The target is a bacterial DUF952 domain-containing protein.

Target sequence: MLLDIYKILTIEQWEKAQETGQVKVPLDEKDGFIHLSTATQLAATLSFFFEDCETLILLELKQQEFKETLIFEAPSPKDTRNSPFPHLYAPLNIAQVSKVWEIERGAFLLPKEILLKAEHS

Starting antibody Fv: VH: EVQLVQSGAEVKKPGESLKISCKGSGYTFTKFPMGWVRQMPGKGLEWMGYIFPSYDVTRYSEKFKVQVTISADKSISTAYLQWSSLKASDTAMYYCARLEVSEFYSLVMDVWGQGTLVTVSS VL: DIVMTQTPLSLSVTPGQPASISCRSSQSFVHSFGVSFLHWYLQKPGQSPQLLIYEVSNRASGVPDRFSGSGSGTDFTLKISRVEAEDVGVYYCMQTMSGPYTFGQGTKVEIK

The two are predicted to dock like this:
């Protein structure tokens, strides 16, 4: 099944990724895999994890390049949502990014294209 | 034909090191994660963890995280399970299993090795 | 950790009769795909485990259609419509929805 998957970064994390060629986030390094989201999961991810940022970067990823290393699993045994999220067990190179948006915090103003994909999921 | 062939049975004493192997053939080794499962004598199956050989990325069950090391040598299509200091409680059958990622991105163990019996006794 | 509880732990069946094994998880997961990552494995005497059923109800390649799986939420069932001598072994359910992945205790099926 092909899936649209996304990564949310701060502007600083995106700028560093463009310099190094790889997306690196402290939580991902701590947990040993890259945390991603589906279109339907984006609003919750923005609400729970990025409260302190005014502007964020949203990346759409080329899913087919991750088929063997992308696993859906719950983020924690204590997660009250009881919902699996996409976890990537491979490096994330900027060459694997298909689309980039700047989004504003607080309004949950997701691009219209992503909202339509979420409604059809 | 996809096969996983494990190294032979081991008899060890507490405190000794051990590295057992699982060689995959008949498929592209780096395209599939490899899992490890423990079965203590007379007991059920226990998940230990897995490795994604392409990127040398491992994930452990917390119970085993400090007890074993999972690794792979992709140049010879071989995964390993290793102890730096064996304990009598490590006596068990150890299976490797090839993991297939389903179309819904779940993990299934579709091919299993024959098992390696490890006996640790003083 | 998610605890997977199988009942019964042991089952003695007359050849040709049906068998049913229950697997209950300590948590229910809402998956965006509507699929539960609950699988069944069979370990025949003296053999490695083998994949029997994946994602609740899908038979693995080569598995006879007398095996069927069902369930949702926390309750899952493996059924054997007509038990044969070759079906003897220990049946395990396993969840791969949340780490660490966990097996049920196993259900030993014997012929009487």
């Amino acid at each position: 099944m092909l899936l649209d998957i996304y990564k949310i970064l701060t502007i600083e994390q995106w700028e560093k990724a463009q310099e190094t060629g790889q997306v690196k986030v402290p939580l991902d390094e701590k947990d040993g895999f890259i945390h991603l989201s589906t279109a339907t999961q984006l609003a919750a991810t923005l609400s729970f994890f990025f409260e302190d940022c005014e502007t964020l970067i949203l990346l759409e990823l080329k899913q087919q390049e991750f088929k063997e290393t992308l696993i859906f699993e719950a983020p924690s045994p204590k997660d009250t949502r009881n919902s699996p999220f996409p976890h990537l067990y491979a490096p994330l190179n900027i060459a694997q990014v298909s689309k980039v948006w700047e989004i504003e915090r607080g309004a949950f103003l997701l691009p219209k294209e992503i909202l339509l994909k979420a409604e059809h999921s | 034909e996809v096969q996983l062939v494990q190294s032979g049975a081991e008899v060890k004493k507490p405190g000794e090191s051990l590295k057992i192997s699982c060689k995959g053939s008949g498929y592209t080794f780096t395209k599939f994660p490899m899992g490890w499962v423990r079965q203590m004598p007379g007991k059920g199956l226990e998940w230990m963890g897995y490795i994604f050989p392409s990127y040398d990325v491992t994930r452990y069950s917390e119970k085993f995280k400090v007890q074993v090391t999972i690794s792979a040598d992709k140049s010879i299509s071989t995964a390993y399970l290793q102890w730096s200091s064996l304990k009598a409680s490590d006596t068990a059958m150890y299976y490797c299993a090839r993991l297939e990622v389903s179309e819904f991105y779940s993990l299934v163990m579709d091919v299993w090795g024959q098992g390696t019996l490890v006996t640790v006794s003083s | 950790d998610i605890v997977m509880t199988q009942t019964p732990l042991s089952l003695s069946v007359t050849p040709g009769q049906p068998a049913s094994i229950s697997c209950r998880s300590s948590q229910s997961f809402v998956h965006s795909f509507g699929v539960s990552f609950l699988h069944w494995y069979l370990q025949k005497p003296g053999q490695s485990p083998q994949l029997l059923i994946y994602e609740v109800s899908n038979r693995a390649s080569g598995v006879p259609d007398r095996f069927s799986g069902s369930g949702s939420g926390t309750d899952f069932t493996l059924k054997i419509s007509r038990v044969e001598a070759e079906d003897v072994g220990v049946y395990y359910c396993m969840q791969t929805m949340s780490g660490p992945y966990t097996f049920g205790q196993g259900t030993k099926v014997e012929i009487k």

All structures and binding effects here are predictions, and experiments might show otherwise.

## Variant 1: H:V101L

Q: H:V101, in CDR-H3, rests against the target's E68 and I71. (H: and L: mark the binder's heavy and light chains, each numbered sequentially; target residues have no prefix.) What does leucine do here?

A: Predicted binding is reduced, so valine stays. The variant has no reliable modelled pose, leaving the cause unclear.

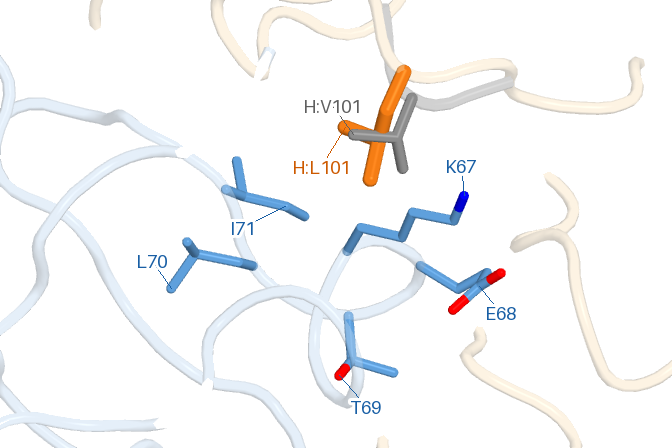
H:V101L near E68 and I71, with the old side chain gray, the new one orange and target residues blue. Only one of the repeated predictions is pictured each time, with dashes for its possible hydrogen bonds; the text follows the consensus of the predictions, so the two can differ.

## Variant 2: H:V101I and L:S32P

Q: Suppose that valine becomes isoleucine, while L:S32, which has no steady target contact in CDR-L1, becomes proline. What follows?

A: Predicted binding is improved, making this the best design so far. H:I101 keeps the valine's contacts, and L:P32 meets F72 and P84. Valine-like branching and added nonpolar contact may each help, but their effects cannot be separated.

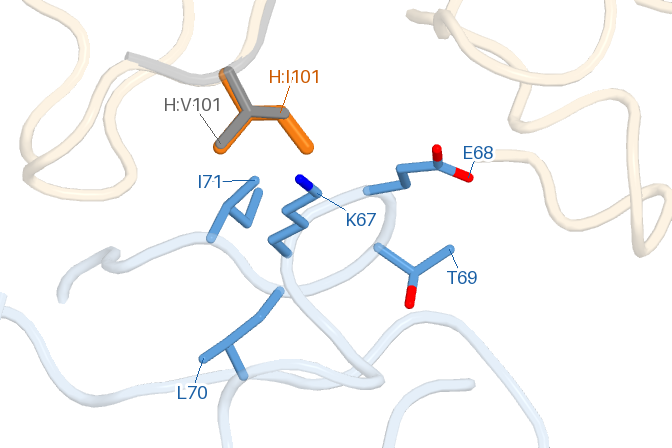
H:V101I beside E68 and I71.

## Variant 3: L:G99I

Q: L:G99, in CDR-L3, makes no lasting contact with the target. Does an isoleucine side chain matter?

A: The mutation is predicted to be neutral and is not kept. L:I99 reaches E73 and H:Y50 gains a hydrogen bond to it, without evident benefit.

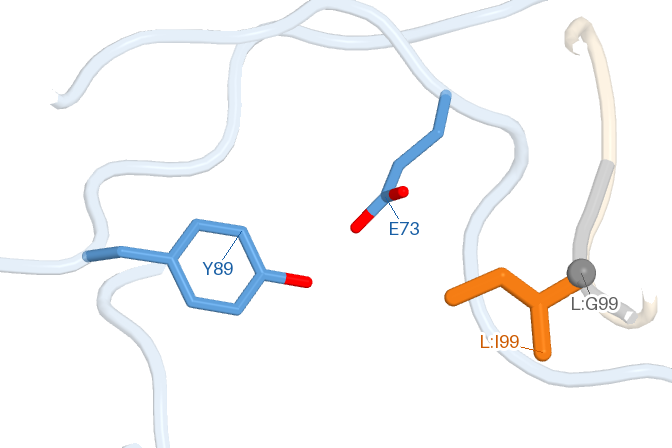
L:G99I with E73 and Y89.

## Variant 4: H:F52S and H:L107V

Q: H:F52 in CDR-H2 lies against T69 and Y89, and H:L107 in CDR-H3 against I71. What if both shrink?

A: The variant comes out behind in the prediction. Valine still contacts I71, but serine only grazes T69 and Y89, so the missing ring is the likelier cause.

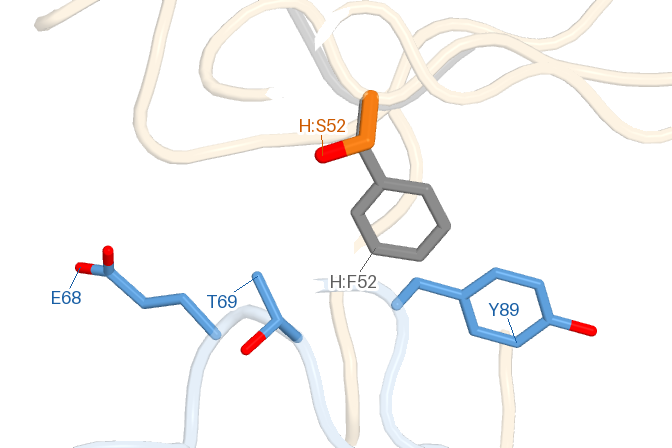
H:F52S near T69 and Y89.

## Variant 5: H:Y105V and L:V30H

Q: H:Y105 in CDR-H3 covers the strand from L70 to F72 and hydrogen-bonds to Q63 and the F72 backbone. The L:V30 backbone bonds to N82 and S83. How do valine and histidine fare?

A: Predicted binding is greatly reduced, and no dependable pose emerges. Taking the ring off the strand is a plausible cause, though the histidine may contribute.

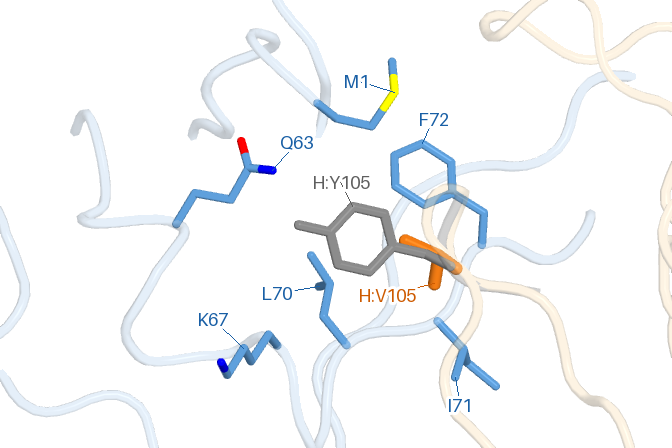
H:Y105V laid onto the earlier design's pose, near Q63, L70, I71 and F72.

## Variant 6: L:M97R

Q: L:M97 in CDR-L3 shares a backbone hydrogen bond with A74. What does arginine bring?

A: It is predicted to be deleterious. The A74 bond survives and arginine adds hydrogen bonds to N82, but L:V30 loses its bond to S83. Perhaps the new bonds do not repay the cost of shielding a charge from water.

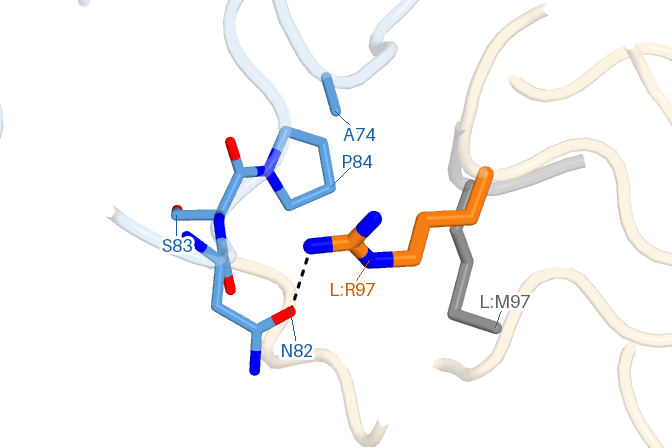
L:M97R with A74, N82 and S83.

## Variant 7: H:R59I and L:M97R

Q: H:R59 in CDR-H2 touches F33 and Y89, hydrogen-bonding to Y89 and the D31 backbone. What if it becomes isoleucine while L:M97, beside A74, again becomes arginine?

A: The pair falls far behind in the prediction, with no trustworthy pose. L:M97R alone costs less, which suggests that losing H:R59 adds to the harm here.

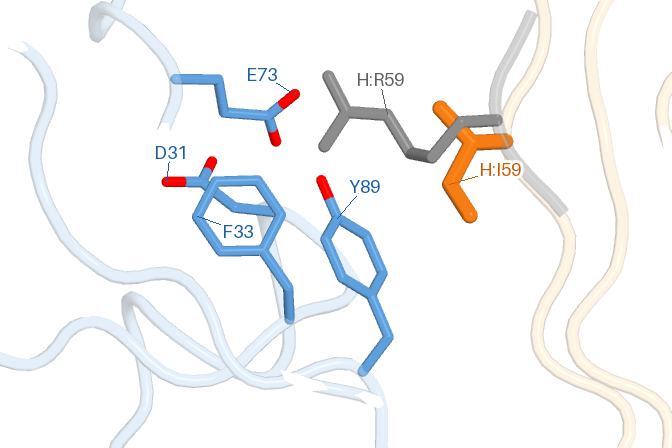
H:R59I near D31, F33 and Y89.

## Variant 8: H:Y55N and L:S98Y

Q: H:Y55 in CDR-H2 leans on T69, A90 and P91, while L:S98 in CDR-L3 just brushes A74. What comes of removing one tyrosine and adding another?

A: Predicted binding is reduced. H:N55 hydrogen-bonds to the Y89 backbone, and L:Y98 contacts A74 and bonds to N82. These contacts do not reveal which mutation is responsible.

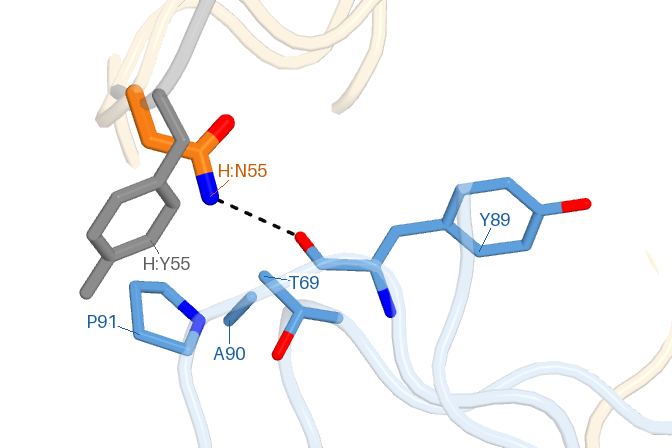
H:Y55N among T69, Y89, A90 and P91.

## Variant 9: H:Y50K

Q: H:Y50 in CDR-H2 hydrogen-bonds to Y89. How does lysine compare?

A: Lysine comes out ahead in the prediction and is carried forward. It lies along Y89 and forms a salt bridge with E73, a charge pairing that probably explains the gain.

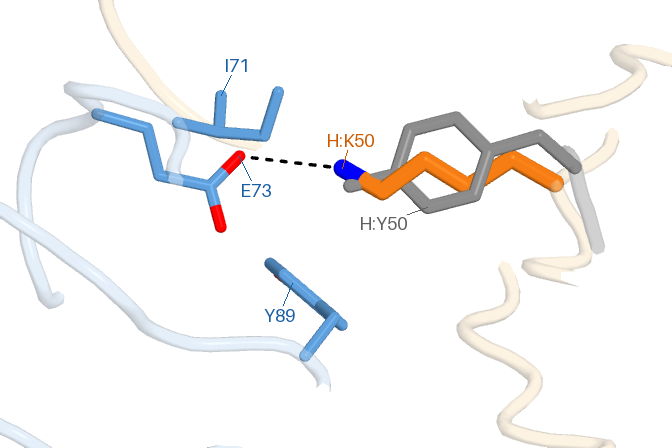
H:Y50K with E73 and Y89.

## Variant 10: H:V57F

Q: H:V57, in the same loop, touches only Y89. What happens with the bulkier phenylalanine?

A: The mutation is predicted to be beneficial and joins the best design so far. The ring spreads across G32, F33, Y89, A90 and P91, likely burying loop surface that valine cannot reach.

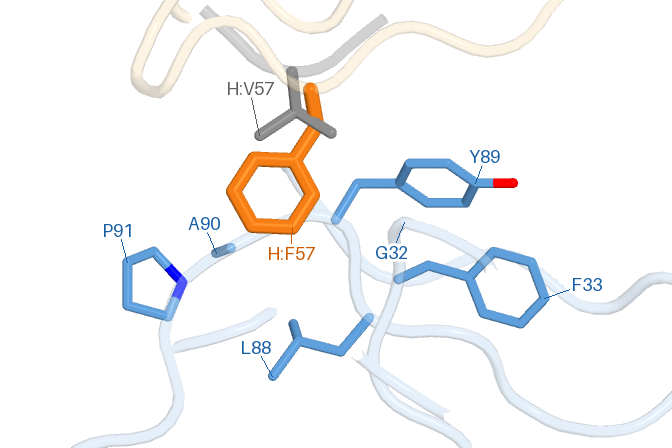
H:V57F with G32, F33, Y89, A90 and P91.

## Variant 11: L:G99I

Q: L:G99 now lightly touches P77. How does isoleucine behave in this setting?

A: Predicted binding is unchanged, and glycine stays. L:I99 contacts E73 and makes a backbone bond with A74, while H:R59 trades D31 for E73 and P75. Gains and losses may cancel.

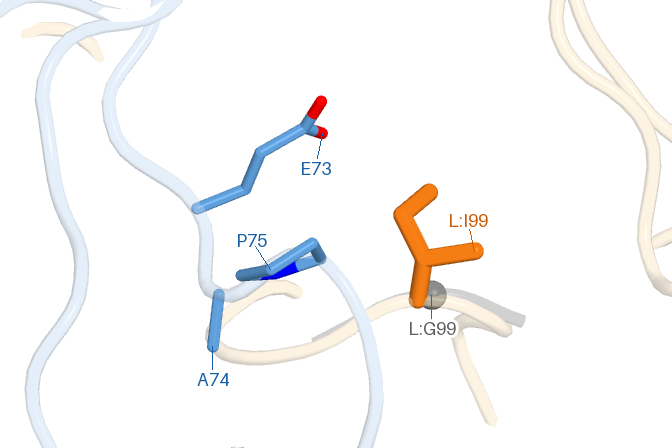
L:G99I beside E73, A74 and P75.

## Variant 12: H:F104Y

Q: H:F104 in CDR-H3 sits against M1. Does adding a hydroxyl make a difference?

A: The variant comes out level in the prediction and is set aside. Tyrosine touches M1 too, and its hydroxyl apparently finds no partner.

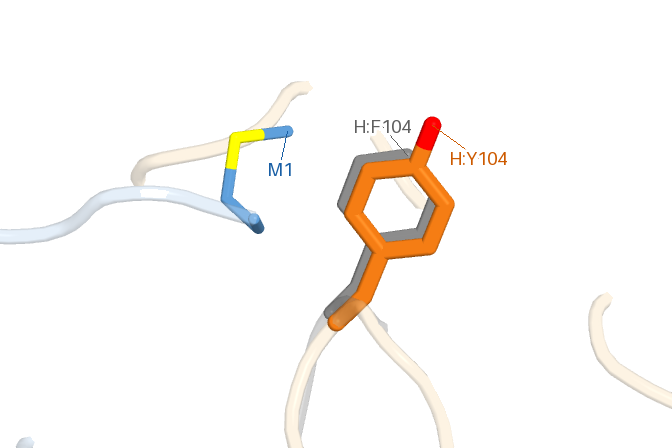
H:F104Y next to M1.

## Variant 13: L:G99I and L:P100E

Q: L:G99 grazes P77, and its neighbor L:P100 has no stable target contact. What do isoleucine and glutamate do together?

A: They improve predicted binding, and both are kept. L:I99 contacts F33, E73 and P75 and bonds to the A74 backbone, while L:E100 meets P77. Since isoleucine alone is neutral, replacing proline seems to matter, possibly by letting the loop settle closer.

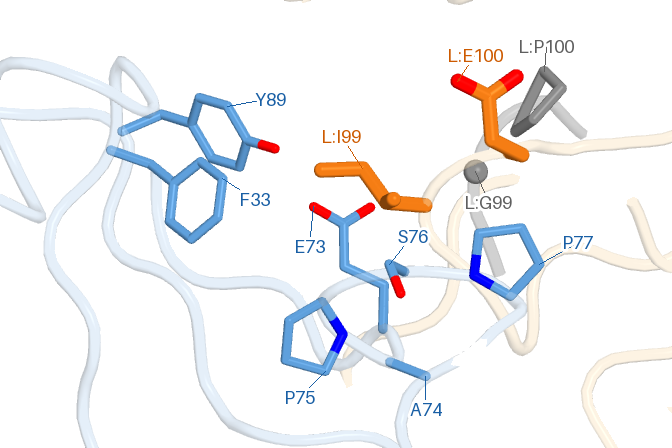
L:G99I and L:P100E with F33, E73, A74, P75 and P77.

## Variant 14: H:L107V and L:S98G

Q: H:L107 contacts I71, and L:S98 skims E73, A74, S76 and P77. What does trimming both do?

A: Predicted binding is unchanged, and neither mutation is adopted. Valine still reaches I71, and the serine probably had little to lose. This also points toward H:F52S as the costly mutation in variant 4.

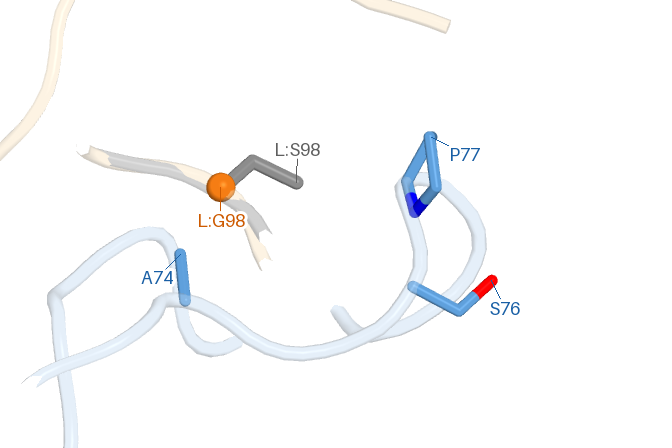
L:S98G near A74, S76 and P77.

## Variant 15: H:F57Y and H:Y105D

Q: H:F57 spans the loops around F33 and Y89, while H:Y105 covers the target's L3 and L70 to F72. How do tyrosine and aspartate compare?

A: Together they are predicted to be deleterious. H:Y57 keeps the same contacts. H:D105 holds the strand and bonds to Q63 but loses the target's L3, and a small charged group probably suits this nonpolar patch poorly.

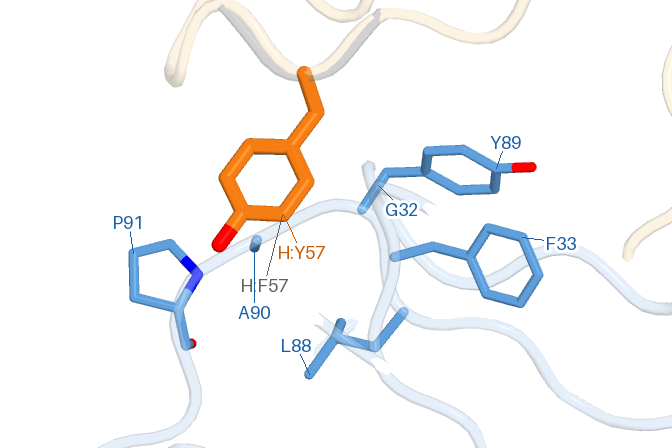
H:F57Y with G32, F33, Y89, A90 and P91.

## Variant 16: H:Y55S and L:Y101G

Q: H:Y55 rests on A90 and P91, and L:Y101 in CDR-L3 hydrogen-bonds to E73. What if both rings go?

A: The predicted effect is neutral, and the tyrosines stay. H:S55 touches A90 and bonds to the Y89 backbone, while L:G101 loses contact. New packing elsewhere, including L:I99 on H87, may compensate.

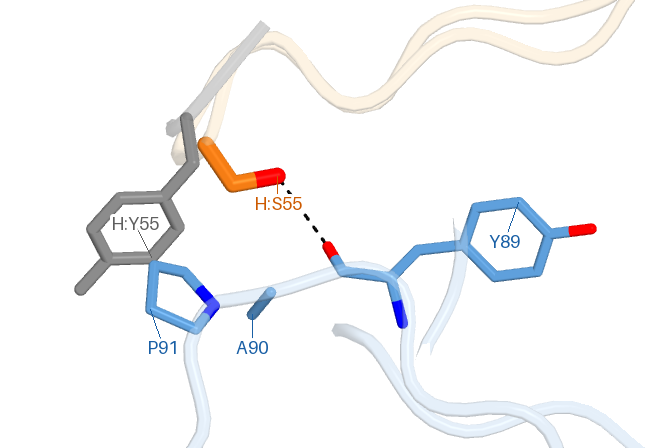
H:Y55S beside Y89, A90 and P91.

## Variant 17: H:R59M and L:S98F

Q: H:R59 touches F33 and bonds to the D31 backbone, while L:S98 makes only glancing contacts around A74. What do methionine and phenylalanine change?

A: They leave predicted binding unchanged and are not retained. H:M59 lies against F33 and Y89, and L:F98 against A74, S76 and P77. This packing may offset the lost D31 bond and weakened CDR-L1 contacts.

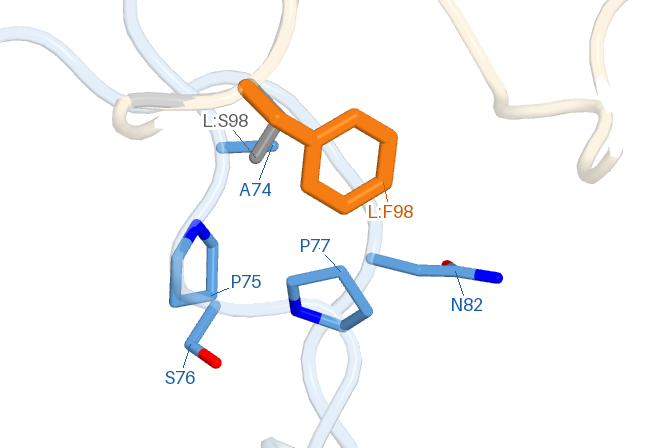
L:S98F with A74, S76 and P77.

## What the predictions favor

The best design overall carries H:Y50K, H:V57F, H:V101I, L:S32P, L:G99I and L:P100E. It comes out far ahead of the start in the prediction, with a confidently modelled interface.

Final design: VH: EVQLVQSGAEVKKPGESLKISCKGSGYTFTKFPMGWVRQMPGKGLEWMGKIFPSYDFTRYSEKFKVQVTISADKSISTAYLQWSSLKASDTAMYYCARLEISEFYSLVMDVWGQGTLVTVSS VL: DIVMTQTPLSLSVTPGQPASISCRSSQSFVHPFGVSFLHWYLQKPGQSPQLLIYEVSNRASGVPDRFSGSGSGTDFTLKISRVEAEDVGVYYCMQTMSIEYTFGQGTKVEIK

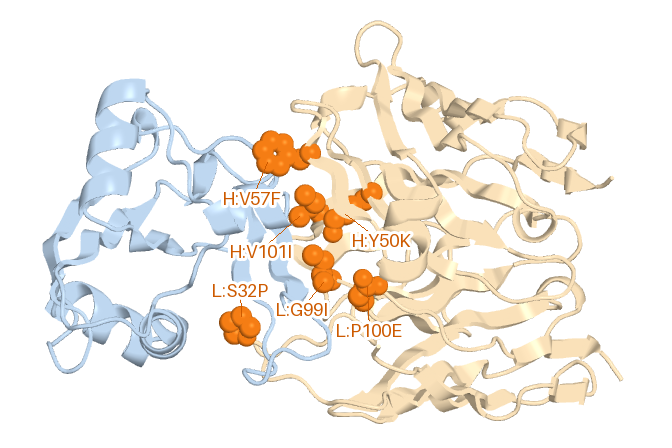
The final complex, with the target pale blue, the binder pale orange and side chains that differ from the start as orange spheres.

The predictions favor a binder that covers the strand from L70 to A74 and the loops around F33 and Y89. That calls for aromatic rings at H:57 and probably H:52 and H:105, lysine at H:50 to pair with E73, and isoleucine or valine at H:101. The light chain supplies backbone hydrogen bonds from L:V30 to N82 and from L:M97 to A74. Isoleucine at L:99 is favored together with glutamate at L:100, and proline at L:32 together with H:I101.

H:55, H:104, H:107, L:98 and L:101 tolerate some substitutions, mostly tested in pairs, and H:59 accepts methionine alongside L:S98F. The predictions argue against leucine at H:101, arginine at L:97 (especially with H:R59I), H:Y55N paired with L:S98Y, and, as far as paired mutations can show, small side chains at H:52 or H:105.